Mutating a minibinder against a Campylobacter Mop domain-containing protein

Target, a Mop domain-containing protein from Campylobacter: MIRAKIVGILTKDDVSLFELKGLNLEANLFMLVLNEASKFALDDEIDLGFKSSDVILAKDKLSNSSLENELKCVIEAINFGEILSVISLKCGEIYFEAIISNHALKTMNIGENDEVFAYIKSTSIHISTQK

Starting minibinder: MNPEDREMVRRHVELAEKIVKRLKRKDVSKSERRFLKAILLITIQRMKIYDPDYDASVFEKMLN

Predicted complex (target, then binder):
Amino acid sequence: MIRAKIVGILTKDDVSLFELKGLNLEANLFMLVLNEASKFALDDEIDLGFKSSDVILAKDKLSNSSLENELKCVIEAINFGEILSVISLKCGEIYFEAIISNHALKTMNIGENDEVFAYIKSTSIHISTQK
Amino acid sequence: MNPEDREMVRRHVELAEKIVKRLKRKDVSKSERRFLKAILLITIQRMKIYDPDYDASVFEKMLN
């Protein structure tokens, strides 16, 4: 769960884009917010969540992409299935998982203790209510 | 469901209802319909994050 501070809000009608600074990791983050921006103000601290199925991994840093949320991570474990694997990742003070095909893992040639970049779209990250 | 989840669902349902009302109008362009359906899809997905058992069938039928 990412803890982040709201540093920008751009709203048109009921659709907003939040810009956030990570507090428990080093990241500048962007999140689509739907009909909720009026509940928040700049400098508010909120928790962010995302699904493991929405995490994209890259061995090298991407440039000029629409993947607005970049997390520099270390692979802590790989739990292999037959077709898919669950990759346990650490980024700053947070831990999360990515679901990746075994074909992609082999093609990328990544394993435990490797540094990778995790990407999440601004439309795939959400305000978490879990504590 | 905790109060925060309930409020998140309520806010997203409110937006989904606005979108459905807009989609039923005949003066909405094809490009605006496409945009409204894209936002509706994300809104429905967000409802189900906060309430996995939410019956969104009323909204989902507007995506077709």
């Amino acid at each position: 769960m990412i803890r982040a501070k709201i540093v920008g809000i751009l709203t048109k009608d009921d659709v907003s884009l939040f810009e956030l600074k990570g507090l428990n990791l080093e990241a500048n983050l962007f999140m689509l917010v739907l009909n909720e921006a009026s509940k928040f103000a700049l400098d508010d601290e909120i928790d962010l969540g995302f699904k493991s199925s929405d995490v994209i991994l890259a061995k090298d840093k991407l440039s000029n992409s629409s993947l607005e949320n970049e997390l520099k991570c270390v692979i802590e474990a790989i739990n292999f299935g037959e077709i898919l694997s669950v990759i346990s990742l650490k980024c700053g003070e947070i831990y999360f998982e990515a679901i990746i095909s075994n074909h992609a893992l082999k093609t990328m040639n990544i394993g435990e203790n490797d540094e990778v970049f995790a990407y999440i779209k601004s439309t795939s990250i959400h305000i978490s209510t879990q504590k | 469901m905790n109060p925060e989840d309930r409020e998140m669902v309520r806010r997203h349902v409110e937006l989904a209802e606005k979108i459905v009302k807009r989609l039923k109008r005949k003066d909405v362009s094809k490009s605006e319909r496409r945009f409204l359906k894209a936002i509706l899809l994300i809104t429905i997905q967000r409802m189900k994050i906060y309430d996995p058992d939410y019956d969104a069938s009323v909204f989902e039928k507007m995506l077709n």

Every structure and effect on binding described here is a computed estimate, not a measurement.

1. Binding to the target under R11→E/K18→H/Y50→D is predicted to be severely impaired. In the starting binder, R11 hydrogen-bonds to target N35 and S38, K18 forms a salt bridge with target D14, and Y50 hydrogen-bonds to the backbone of target I127. The mutant cannot be placed reliably on the target. Adding acids near the target's acidic E36 may contribute, but no single mutation can be blamed.

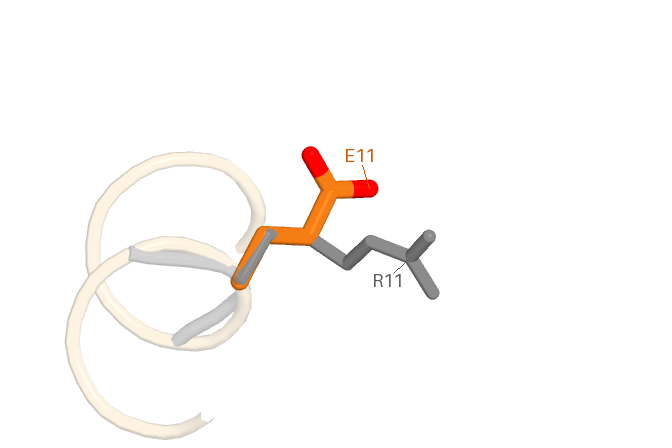
R11→E with the old binder laid onto the new pose, the old side chain gray and the new orange; target residues, blue elsewhere, are too distant to be drawn. These views use one predicted model apiece and draw its polar contacts as dashes; the discussion ignores those that don't recur across predictions.

2. Introduced into the starting binder, E4→Y/H12→S/R46→D is a large predicted setback for binding. Binder E4 originally rests against target T129, H12 hydrogen-bonds to target E36, and R46 bonds to the target backbone at L32, T123 and I125. No trustworthy pose remains. A short, acidic aspartate cannot donate hydrogen bonds as arginine does, which is one plausible cause among the three changes.

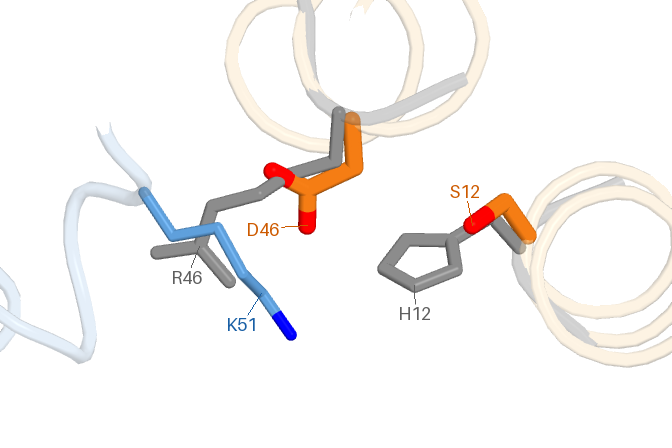
R46→D and H12→S with target K51, the old binder superimposed on the new pose.

3. For E4→R/Y50→E, the prediction is much weaker binding than for the starting design. The binder's new R4 still lies against target T129. Its E50, however, loses the tyrosine's hold on target I127 and T129 and sits near target E36, while binder H12 trades packing on E36 for a bond to the backbone of target L34. Lost contacts and repulsion at position 50 seem the likelier cause, although the two mutations are not separated.

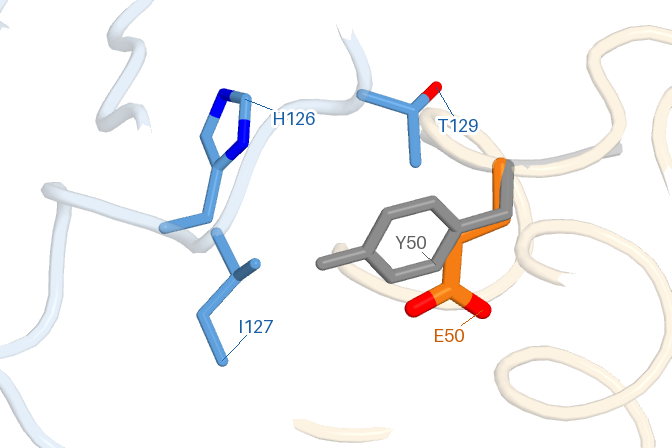
Y50→E beside target H126, I127 and T129.

4. The D5→H/R46→W/I49→L variant is modelled to associate far less readily than the starting design. It replaces binder D5, which hydrogen-bonds to target T129, along with R46 and I49, which both lean on target H126. Tryptophan probably cannot reproduce the arginine's bonds to the target backbone, but the pose is too uncertain to show what any of the new residues does.

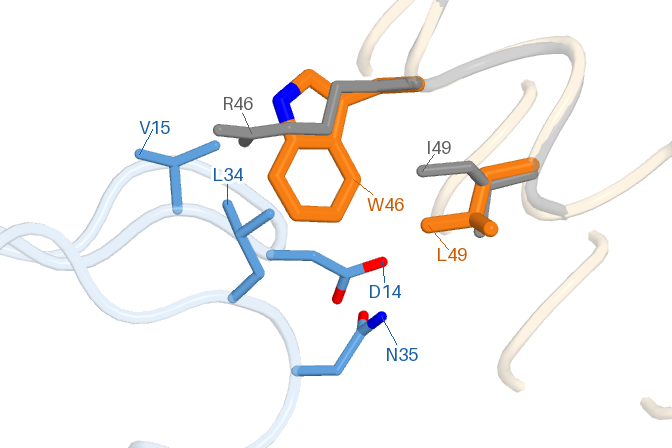
R46→W and I49→L with target D14, V15, L34 and N35, the old binder overlaid on the new pose.

5. Binding under E4→D/I39→V is predicted to be preserved. Both binder side chains shorten by a carbon and keep their partners, D4 against target T129 and V39 against target V15. Binder H12 loses its hydrogen bond to target E36 at no evident cost. With nothing gained, the starting design remains the best design so far.

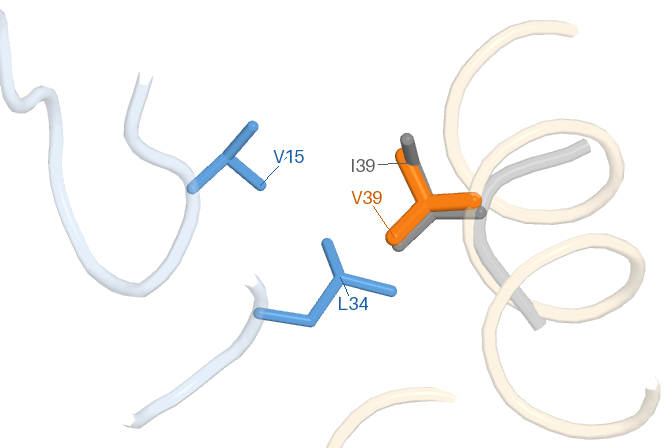
I39→V next to target V15 and L34.

6. Introduced alone, Y50→R is a major setback for predicted binding. The tyrosine, on the binder's second helix, hydrogen-bonds to the backbone of target I127 and lies against T129; with arginine, the binder finds no dependable placement. Designs carrying aspartate or glutamate here also fare badly, so the site seems to favor a neutral aromatic side chain over a charge of either sign.

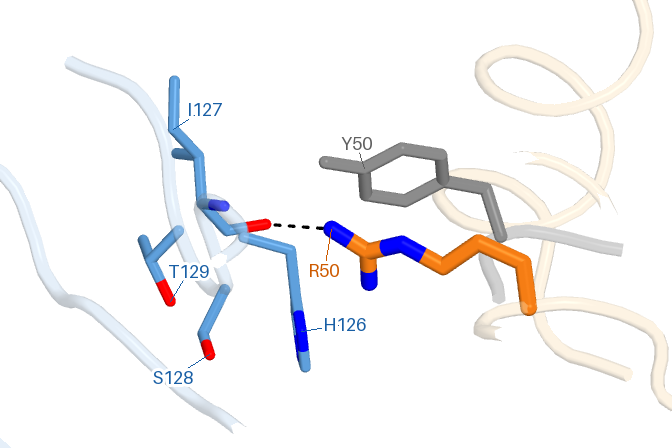
Y50→R with target H126, I127, S128 and T129.

7. For M8→S, the prediction is improved binding relative to the starting design. Methionine, on the binder's first helix, nestles against target E36, I127 and T129. Serine gives up that packing and hydrogen-bonds to E36, while binder H12 loses its own bond to that glutamate. The target's carboxylate may prefer a polar neighbor to a greasy one. This becomes the best design so far.

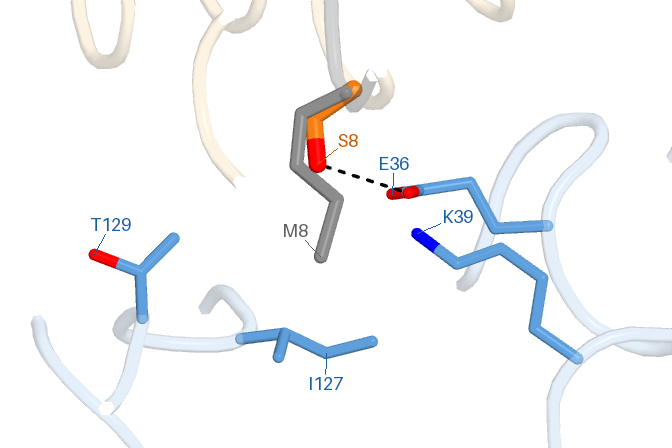
M8→S among target E36, K39, I127 and T129.

8. The D5→R/H12→S/E14→L variant is expected to associate much less readily than the best design so far. Beforehand, binder D5 and E14 hydrogen-bond to target T129 and N35 respectively, and H12 sits against target L34 and E36. Leucine's side chain cannot hydrogen-bond, and serine covers less surface than histidine. Either could matter, as could the charge reversal at position 5, but no reliable pose is available to decide.

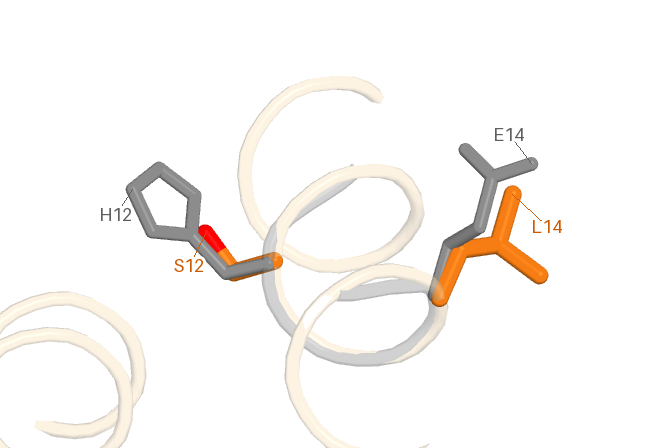
H12→S and E14→L, the old binder laid onto the new pose, with no target residue near enough to draw.

9. Binding under E7→D/A38→F/Q45→D is predicted to be improved. Binder E7 only grazes target K39 in the best design so far, whereas D7 forms a salt bridge with it. On the second helix, two positions without lasting contacts now engage: F38 lies against target T123, and D45 pairs with target K51. Together these additions appear to outweigh binder R11 coming close to the similarly charged K39. None can be credited alone, and all three are carried forward.

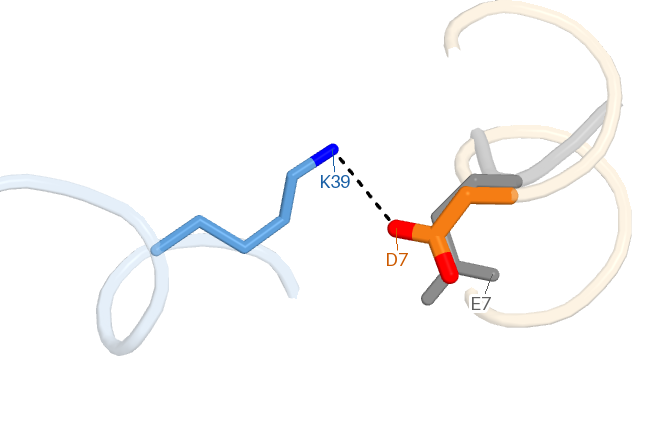
E7→D with target K39.

10. Introduced into this binder, F35→Y/T43→A is a predicted improvement for binding. Binder Y35 brushes target V15, where phenylalanine has no persistent contact, and position 43 only skims target L34 before and after. The clearer change is that binder I39 now also rests on L34. The smaller alanine might let these hydrophobic side chains settle together, but its effect is not separated from the tyrosine's. Both mutations are kept.

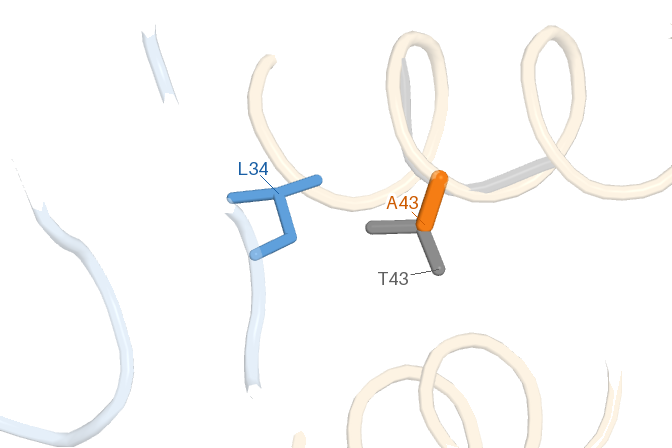
T43→A beside target L34.

11. The E4→G/I42→T variant is modelled to associate about as readily as the best design so far. Binder G4 retains only a faint contact with target T129, and T42 keeps the isoleucine's contact with target L34 but loses that with T123. The lost packing appears dispensable here. Neither mutation is adopted.

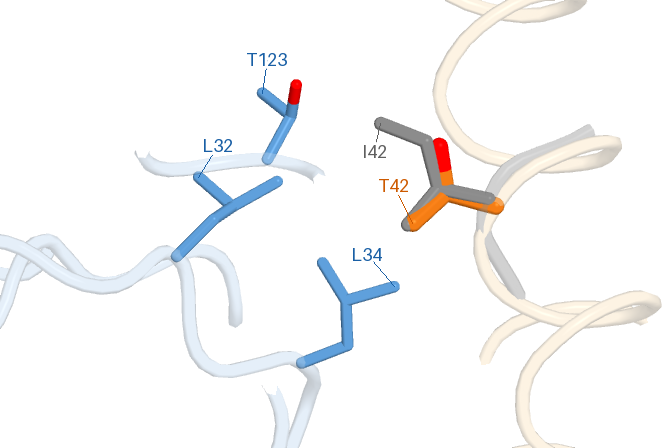
I42→T with target L32, L34 and T123.

12. Binding under D45→E is predicted to be essentially preserved. The binder's longer glutamate drops the salt bridge to target K51 and finds no other steady partner. That bridge therefore seems to contribute little, a caution against crediting it for the gain in design 9. D45 stays.

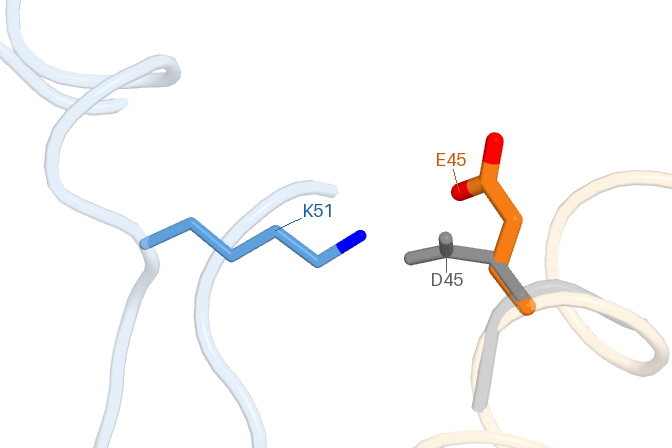
D45→E with target K51.

13. Introduced into this binder, S8→K is a neutral change for predicted binding. Lysine replaces the serine's hydrogen bond to target E36 with a salt bridge and reaches target I127 and T129, while binder Y50 also gains contact with T129. However, the new positive charge lies near target K39, which may cancel these gains. Both serine and lysine give E36 a polar partner, as methionine cannot. S8 is retained.

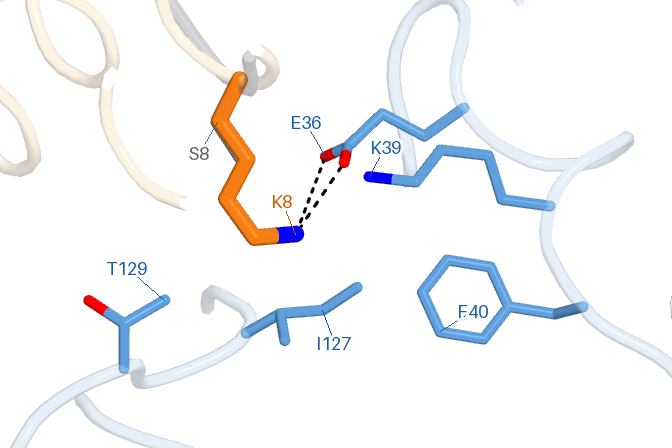
S8→K among target E36, K39, F40, I127 and T129.

14. For Y35→Q/A43→T/E60→L, the prediction is weaker binding than for the best design so far. Binder Q35 loses the light touch on target V15, T43 skims target L34 as alanine does, and position 60, on the third helix, has no stable contact either way. Binder I39 comes off L34, although R46 gains contact with it. This mirrors design 10 and suggests that I39's packing matters, but positions 35 and 43 again change together. The mutations are discarded.

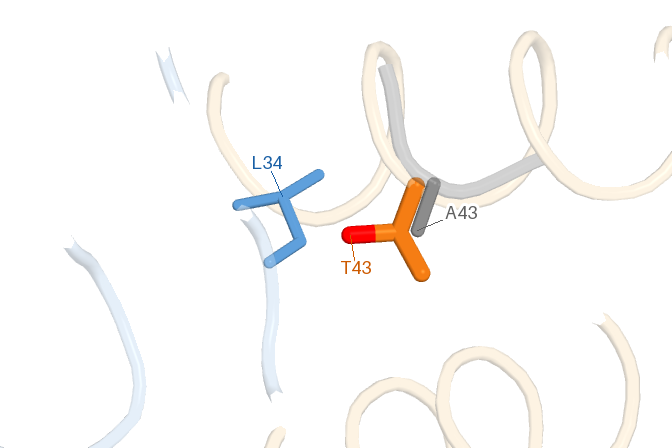
A43→T next to target L34.

15. The N2→L/E4→D/R11→H variant is expected to associate less readily than the best design so far. Binder H11 still bonds to target N35 through its own backbone, but lacks the arginine's bond to the N35 backbone and its packing against target K39. Binder L2 loses glancing contacts with target T129 and Q130, and D4 loosens from T129. Since E4→D is tolerated in design 5, the loss of R11 is a reasonable suspect, though N2→L is not excluded. None is kept.

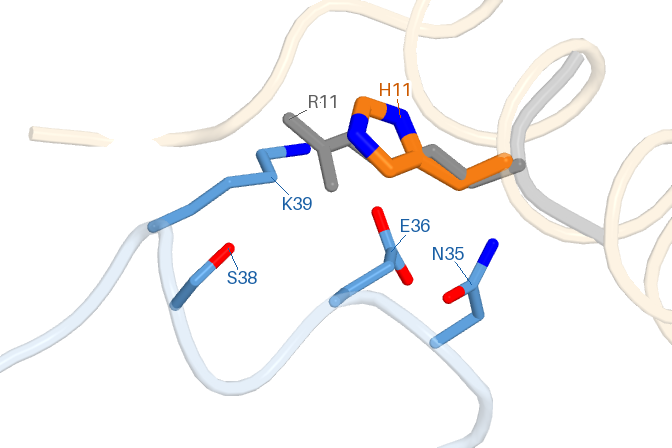
R11→H with target N35, E36, S38 and K39.

16. Binding under R46→Y is predicted to be greatly impaired. Binder R46 hydrogen-bonds to the backbone of target L32 and I125, and with tyrosine no convincing complex emerges. This single mutation isolates what designs 2 and 4 only suggest. Arginine's long reach and fan of donors probably suit the target's backbone carbonyls in a way that aspartate, tryptophan and tyrosine cannot.

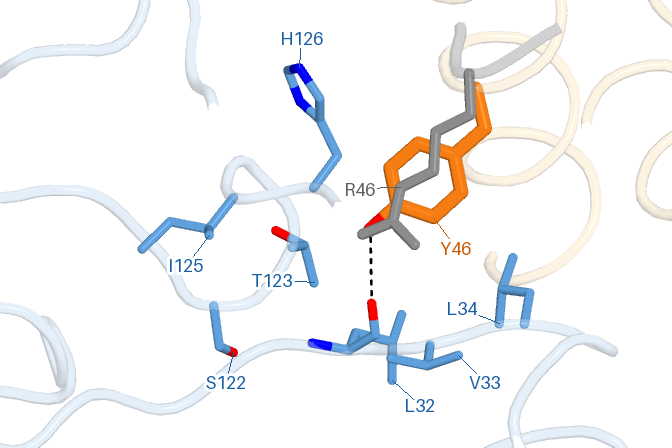
R46→Y among target L32, V33, L34, S122, T123, I125 and H126.

The best design overall is design 10, which carries E7→D/M8→S/F35→Y/A38→F/T43→A/Q45→D. Its interface is modelled with confidence, and it is predicted to bind far better than the starting design.

Final sequence: MNPEDRDSVRRHVELAEKIVKRLKRKDVSKSERRYLKFILLIAIDRMKIYDPDYDASVFEKMLN

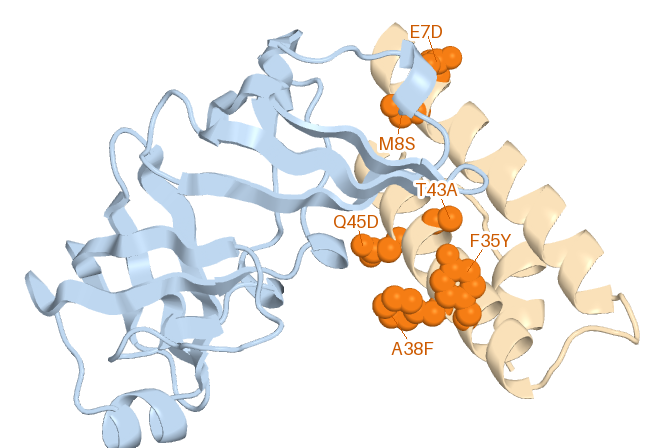
The whole final complex, with the target pale blue, the binder pale orange and side chains that differ from the start as orange spheres.

The predictions most clearly favor a binder that hydrogen-bonds to this target's backbone, through arginine at position 46 and tyrosine at 50. On the first helix, they favor a polar partner for target E36 at position 8, either serine or lysine, and probably arginine at 11 facing target N35. Binder D5, H12, E14 and K18 also make contacts, but are changed only in groups, so their separate worth is unknown.

Around target V15 and L34, the favored design places hydrophobic side chains at binder positions 15, 39 and 42, although valine at 39 and threonine at 42 appear tolerated. Tyrosine at 35 and alanine at 43 are favored as a pair. Aspartates at 7 and 45, facing target lysines, and phenylalanine at 38, against target T123, are favored as a set, though the salt bridge from 45 seems optional. Position 4 appears to accept smaller residues.

The predictions argue against replacing binder R46, putting either charge at position 50, returning to methionine at 8, or removing several polar contacts from the first helix at once.